# Tuning a minibinder against a Pantoea PIN domain nuclease

An asparagine on a helix of the PIN domain nuclease from Pantoea sits among four residues of a 65-residue minibinder: two phenylalanines, a glutamate and a lysine. Every structure and binding change described here is a computational prediction, not an experimental observation.

Target sequence: MTSPVRTRNIFNRYLLDTHYLIWACADSKRLPQACFDLIVDPLNELYFSAASIHEIAIKFALGKPHFTVDPEEILRGLLANGYNELPISSHHTVSLKRLPRDMHGDPFDRLIVAQANMEALTLITDDEKIIRYCSDYIPIKTF

Starting binder: MEELEIKIKILKEKLRQTKMFIQQTEENPGFFDPPFYIEAKEKKKKLEKLLKKLEKELKKLKEKQ

Here is the predicted structure of the unmutated complex.
Amino acid sequence: MTSPVRTRNIFNRYLLDTHYLIWACADSKRLPQACFDLIVDPLNELYFSAASIHEIAIKFALGKPHFTVDPEEILRGLLANGYNELPISSHHTVSLKRLPRDMHGDPFDRLIVAQANMEALTLITDDEKIIRYCSDYIPIKTF
Amino acid sequence: MEELEIKIKILKEKLRQTKMFIQQTEENPGFFDPPFYIEAKEKKKKLEKLLKKLEKELKKLKEKQ
């Protein structure tokens, strides 16, 4: 079990949920200006979860007519443009047992919340369930 | 002083990586999704401005020693 690192914060550290990640990378017209300003601020470090890439890959493979985001292309751009990947570890998975009791449902969201807690990241999300049940568990930034 | 030097070093590396991404995109149009290029151009501008400010601050601190 790793402890949150809070003693030296040279940079603000943000984890984007899948929804904001897609907006930032493939649908920038939907990205709020304040979020864009956060993304381009050199004092902020941006993270994305392998769980988000997994979710995108599933949706892409299903062939839904409105989902054209290619997981390989988005991953390539994220890494080349300085976003930091959070791989999924067994410690992240075990930590699911500590989520707030009412935070159930979407397995990708649950894992992303667990990672934000373990890695001491502020989660960028507008998901109503996450905000309602996880605001005392992790720091949340919404737009 | 040491914390400022570390911060400058990290930001210089971020600027180098951002410049490389911009160059790669301009040399290979369409390889990366367009929003990434827009982000990188703005980030480069902000990095250059911030580094200029921080390097001036570091010079002042060294002159006091």

That asparagine is target N81. The binder's second helix runs past it, from target C25 to V40 and P42. The first helix reaches target I10 and F11, and the connecting loop lies against target R76. Each step mutates the parent, meaning the best binder so far.

## Step 1: K43L

K43L, in the second helix, is predicted to diminish binding. Lysine donates a hydrogen bond to the backbone of target N81, whereas leucine rests against target V40 and P42. The greasy contact apparently cannot replace the polar one, even though binder K14 gains a bond to the backbone of target N44. The parent stays.

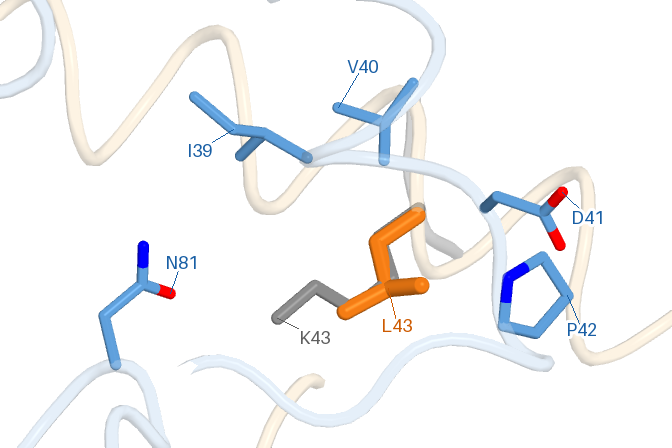
K43L beside target V40, P42 and N81, with the old side chain gray, the new one orange and target residues blue. These views use one predicted model apiece and draw its polar contacts as dashes; a bond that most other predictions lack is treated as absent in the text.

## Step 2: F32Y

With F32Y in the loop, predicted binding is essentially unchanged. Either ring lies against target R76, G77 and A80, and the added hydroxyl finds no partner on the target. The parent keeps phenylalanine.

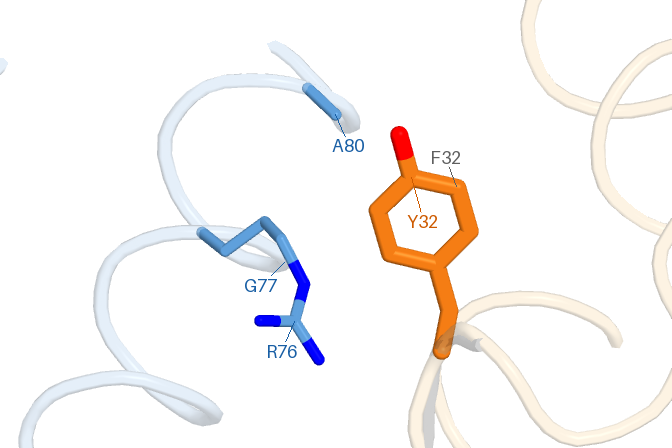
F32Y next to target R76, G77 and A80.

## Step 3: K14R

K14R, in the first helix, ranks about level with the parent and is not kept. Arginine repeats what lysine does, touching target F11, bonding to the backbone of target P42 and forming a salt bridge with target E45. Its extra packing against that glutamate seems to add little.

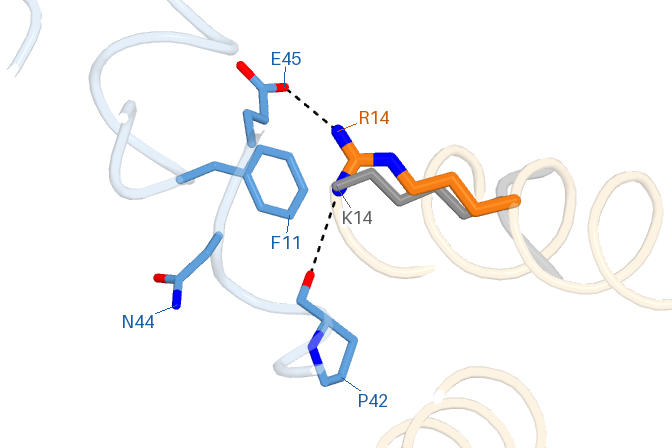
K14R with target F11, P42 and E45.

## Step 4: D33S and K43E

Together, D33S and K43E rank far lower and are discarded. The binder can no longer be placed reliably, so there are no new contacts to interpret. Serine removes a loop charge near target E73, while glutamate reverses the charge at binder position 43 and cannot donate lysine's bond to target N81. Step 1 casts suspicion on K43E, but neither mutation is isolated.

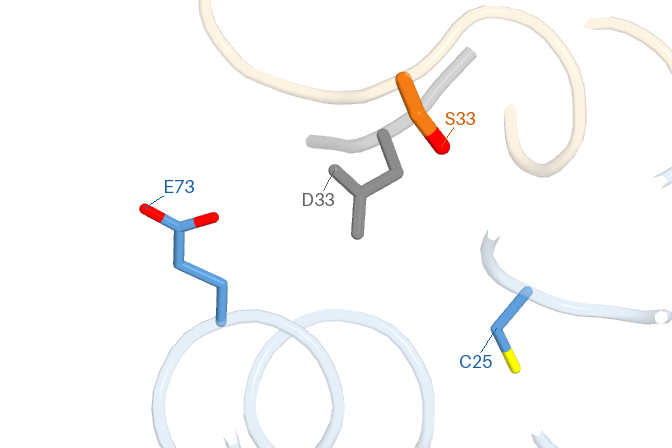
D33S near target C25 and E73, with the variant laid onto the parent's pose.

## Step 5: F31Y and E39Q

The pairing of F31Y with E39Q is predicted to boost binding, and this design becomes the parent. In the loop, tyrosine keeps phenylalanine's packing and backbone hydrogen bond with target R76. In the second helix, glutamine keeps glutamate's bonds to target N81 and Y83, loses contact with target F36 and adds a bond to the backbone of target A24.

An amide can donate to a backbone carbonyl, which a carboxylate cannot. That is a plausible source of the gain, although the tyrosine may contribute too.

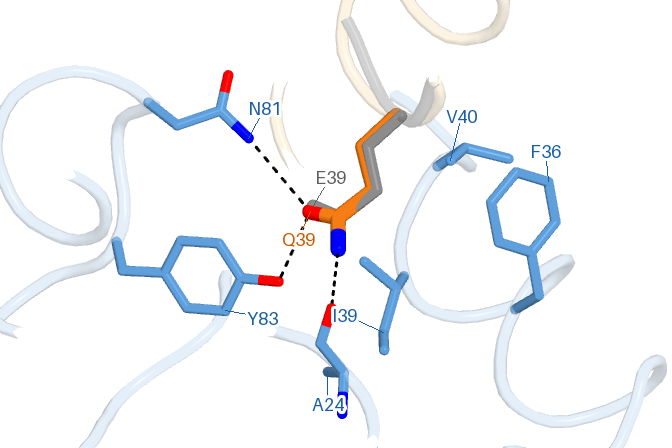
E39Q among target A24, I39, V40, N81 and Y83.

## Step 6: L11N and F36Y

Predicted binding is greatly reduced by L11N with F36Y, and both are dropped. Binder L11 covers target F11 and P42, but asparagine only grazes the proline. The first helix also loses neighboring contacts with target I10, F11 and E45. In the second helix, tyrosine retains the ring's contacts with target C25, G77, L78 and N81 and adds bonds to the backbone of target I74 and L78. Extra hydrogen bonds evidently do not guarantee a higher rank.

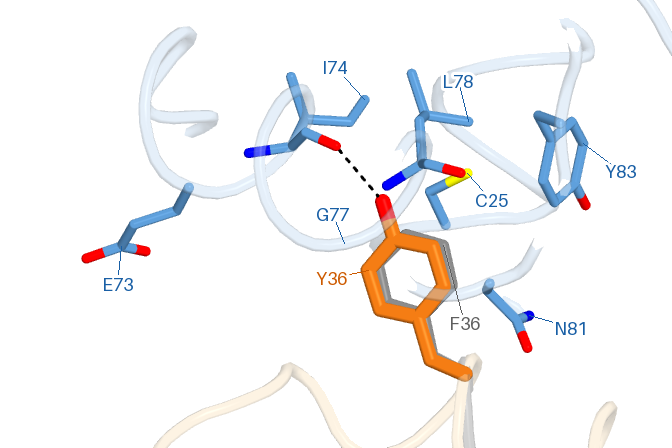
F36Y amid target C25, I74, G77, L78 and N81.

## Step 7: E42H and K43R

E42H and K43R, neighbors in the second helix, leave predicted binding about where it was. Histidine leans on target F36 and V40 just as glutamate does. Binder K43 only skims the target in this parent, while arginine bonds to target N81 and the backbone of target I39. Those bonds bring no clear net benefit, and the parent stands.

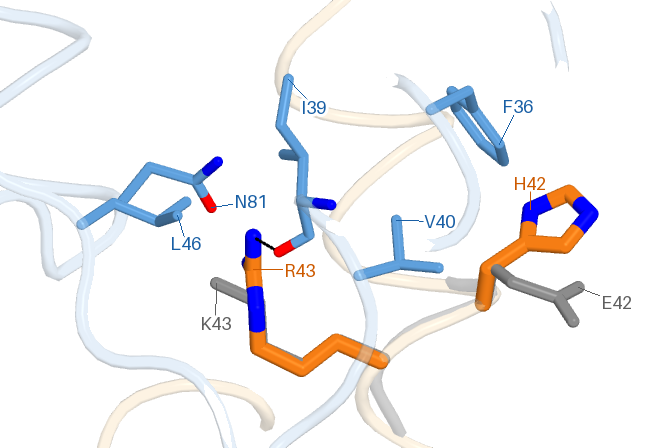
E42H and K43R alongside target F36, I39, V40 and N81.

## Step 8: E3K and L11Y

The design carrying E3K and L11Y ranks lower and is set aside. Binder E3 touches target I10, but lysine finds no lasting contact. Tyrosine gives up leucine's packing and merely brushes target P42 and L43. Binder I10 also leaves target F11, and binder K14 loses its bonds to target P42 and E45. The resemblance to step 6 suggests that leucine helps seat the first helix, though both steps include a second mutation.

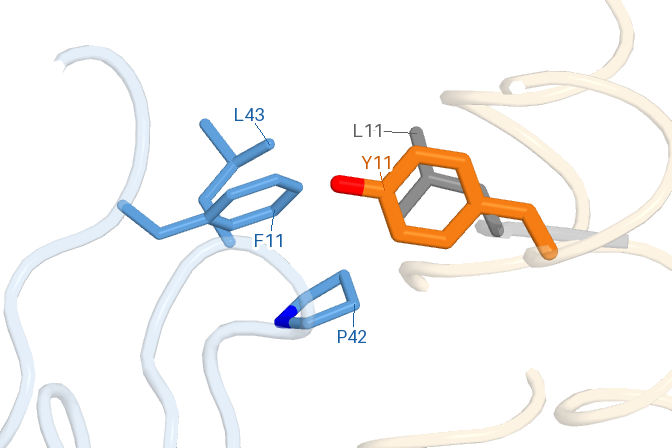
L11Y by target F11, P42 and L43.

## Step 9: F36R and E42Q

F36R plus E42Q is predicted to destabilize the complex severely, so neither is retained. Glutamine preserves the contacts with target F36 and V40. Arginine still reaches target C25, G77 and N81 but misses L78, and the binder's loop lets go of target R76. A charge in a largely nonpolar spot is the likelier cause, although the pair cannot be separated.

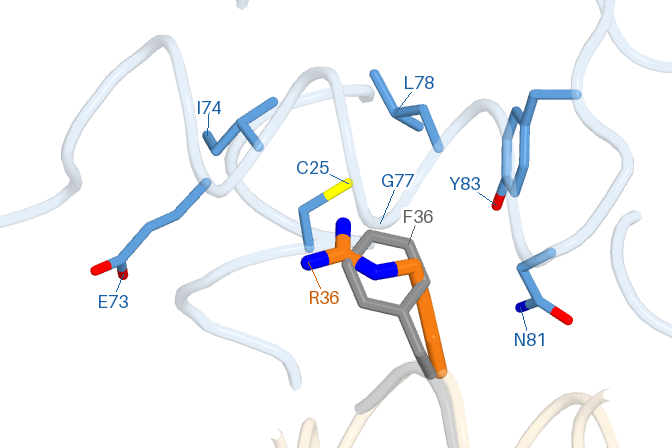
F36R with target C25, G77, L78 and N81.

## Step 10: K46R

K46R makes no appreciable difference to the ranking, and lysine stays. Both side chains extend from the second helix across target V40 and P42, and arginine adds a salt bridge to target D37. Water competes well for surface charges, which may explain why the bridge earns so little.

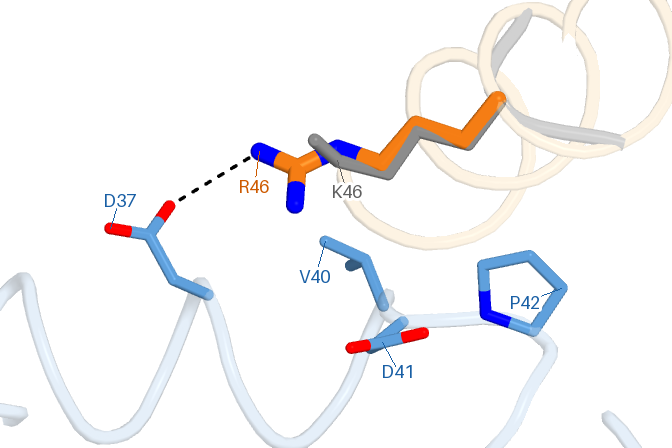
K46R near target D37, V40 and P42.

## Step 11: Q39D

Q39D is predicted to diminish binding sharply and is rejected. Aspartate keeps only a contact with target V40, losing glutamine's packing against target I39 and its bonds to target A24, N81 and Y83. Binder I38 also parts from target F36. Both glutamate and glutamine reach the polar partners, so aspartate is probably too short, and its charge may add to the cost.

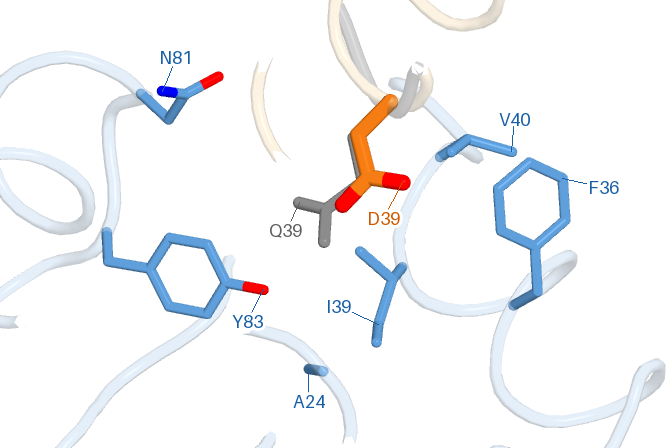
Q39D among target A24, V40, N81 and Y83.

## Step 12: F32Y

F32Y, now made beside binder Y31, again ranks roughly even with the parent and is not adopted. Contacts with target R76, G77 and A80 persist, suggesting that this surface is indifferent to the hydroxyl.

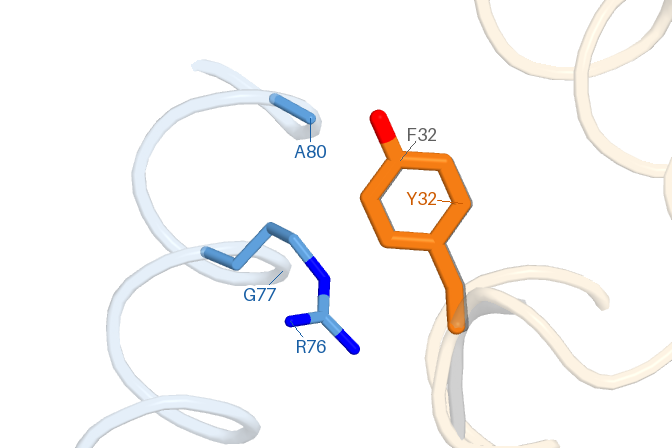
F32Y against target R76, G77 and A80.

## Step 13: K43N

With K43N, predicted binding is reduced, so the parent keeps lysine. Asparagine replaces a glancing contact with a bond to the backbone of target V40. Elsewhere, binder K14 loses its bond to target P42, and binder Y31 and F32 each lose an interaction with target R76. The local contacts do not explain this outcome well.

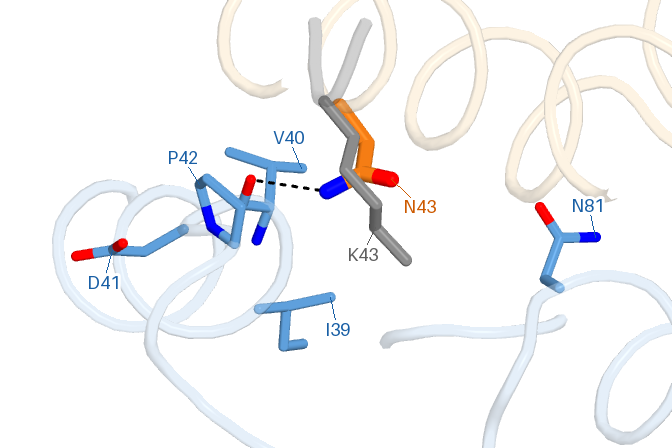
K43N beside target I39, V40 and N81.

## Step 14: P35Y and F36S

P35Y and F36S, at the start of the second helix, together rank lower and are not carried forward. Tyrosine keeps proline's contacts with target C25 and S28 and adds A26. Serine bonds to target N81 through its own backbone but loses all of phenylalanine's packing. Vacating that surface plausibly outweighs anything the tyrosine offers.

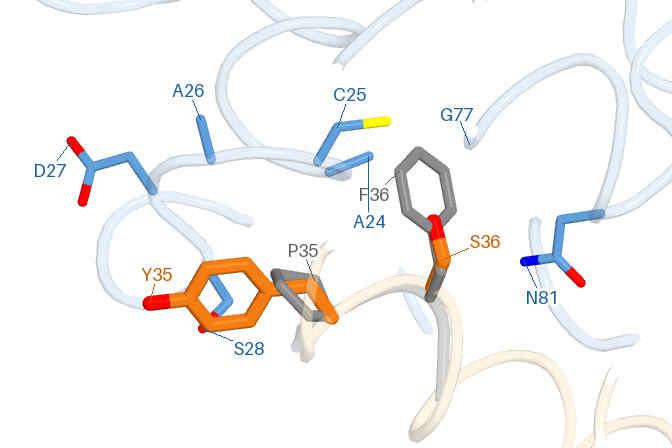
P35Y and F36S with target C25, A26, S28, G77 and N81.

## Step 15: D33L

D33L is predicted to stabilize the complex, and the mutant becomes the parent. Aspartate holds a negative charge in the loop close to target E73, while leucine settles against target E73 and I74. The gain probably reflects relief of repulsion, new nonpolar contact or both. Serine also removes this charge in step 4, but the accompanying K43E obscures its effect.

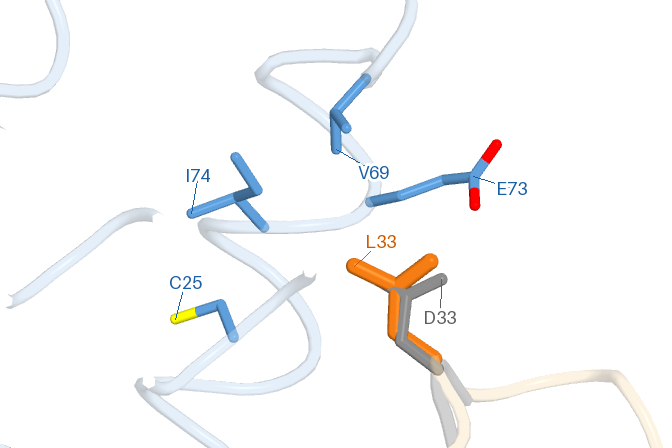
D33L next to target E73 and I74.

## Step 16: K46R

On the new parent, K46R leaves predicted binding effectively unchanged and is not kept. As in step 10, arginine preserves the packing against target V40 and P42 and bridges to target D37 without evident reward.

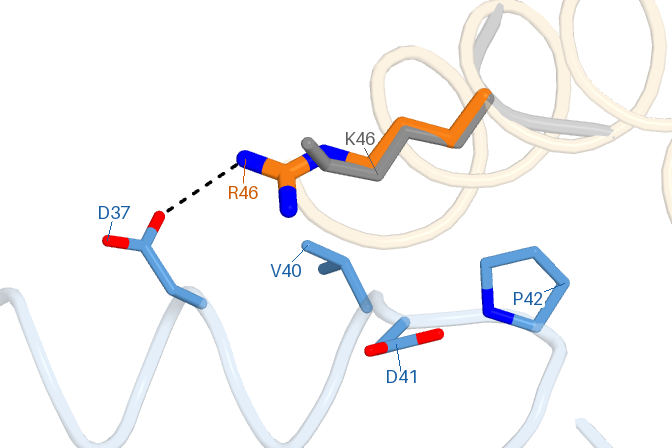
K46R alongside target D37, V40 and P42.

## The best design

The best design carries F31Y, D33L and E39Q and ranks far higher than the starting binder.

Final sequence: MEELEIKIKILKEKLRQTKMFIQQTEENPGYFLPPFYIQAKEKKKKLEKLLKKLEKELKKLKEKQ

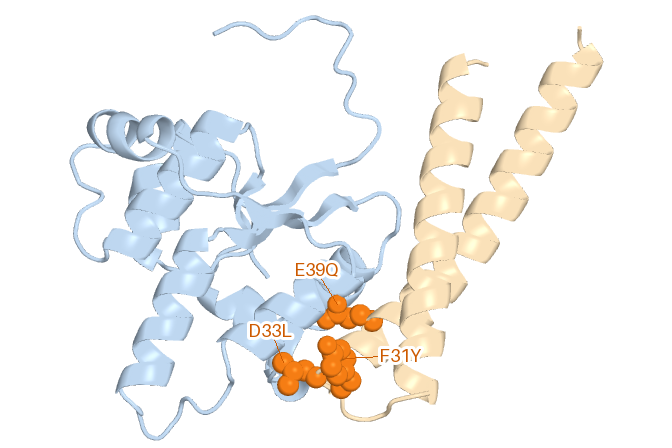
The final complex, with the target pale blue, the binder pale orange and the side chains changed by F31Y, D33L and E39Q as orange spheres.

## What this target wants

The predictions favor nonpolar packing around a well-placed polar side chain. That side chain is glutamine at binder position 39, long enough to reach target Y83 and able to donate to the backbone of target A24. In the binder's loop, they favor leucine over aspartate at position 33, facing target E73 and I74. The best design has tyrosine at 31, and either phenylalanine or tyrosine serves at 32.

Binder F36, against target C25, G77 and L78, and binder L11, against target F11 and P42, look like hydrophobic anchors. Every design replacing either ranks lower, although each carries a second mutation. Binder position 43 appears to prefer a long, positively charged side chain, and lysine and arginine do about equally well at 14 and 46.

The predictions argue against a short acid at binder position 39, leucine or asparagine at 43, and probably polar or charged replacements for the two anchors. They give little reason to chase an extra surface salt bridge, or to accept a new hydrogen bond at the price of existing packing.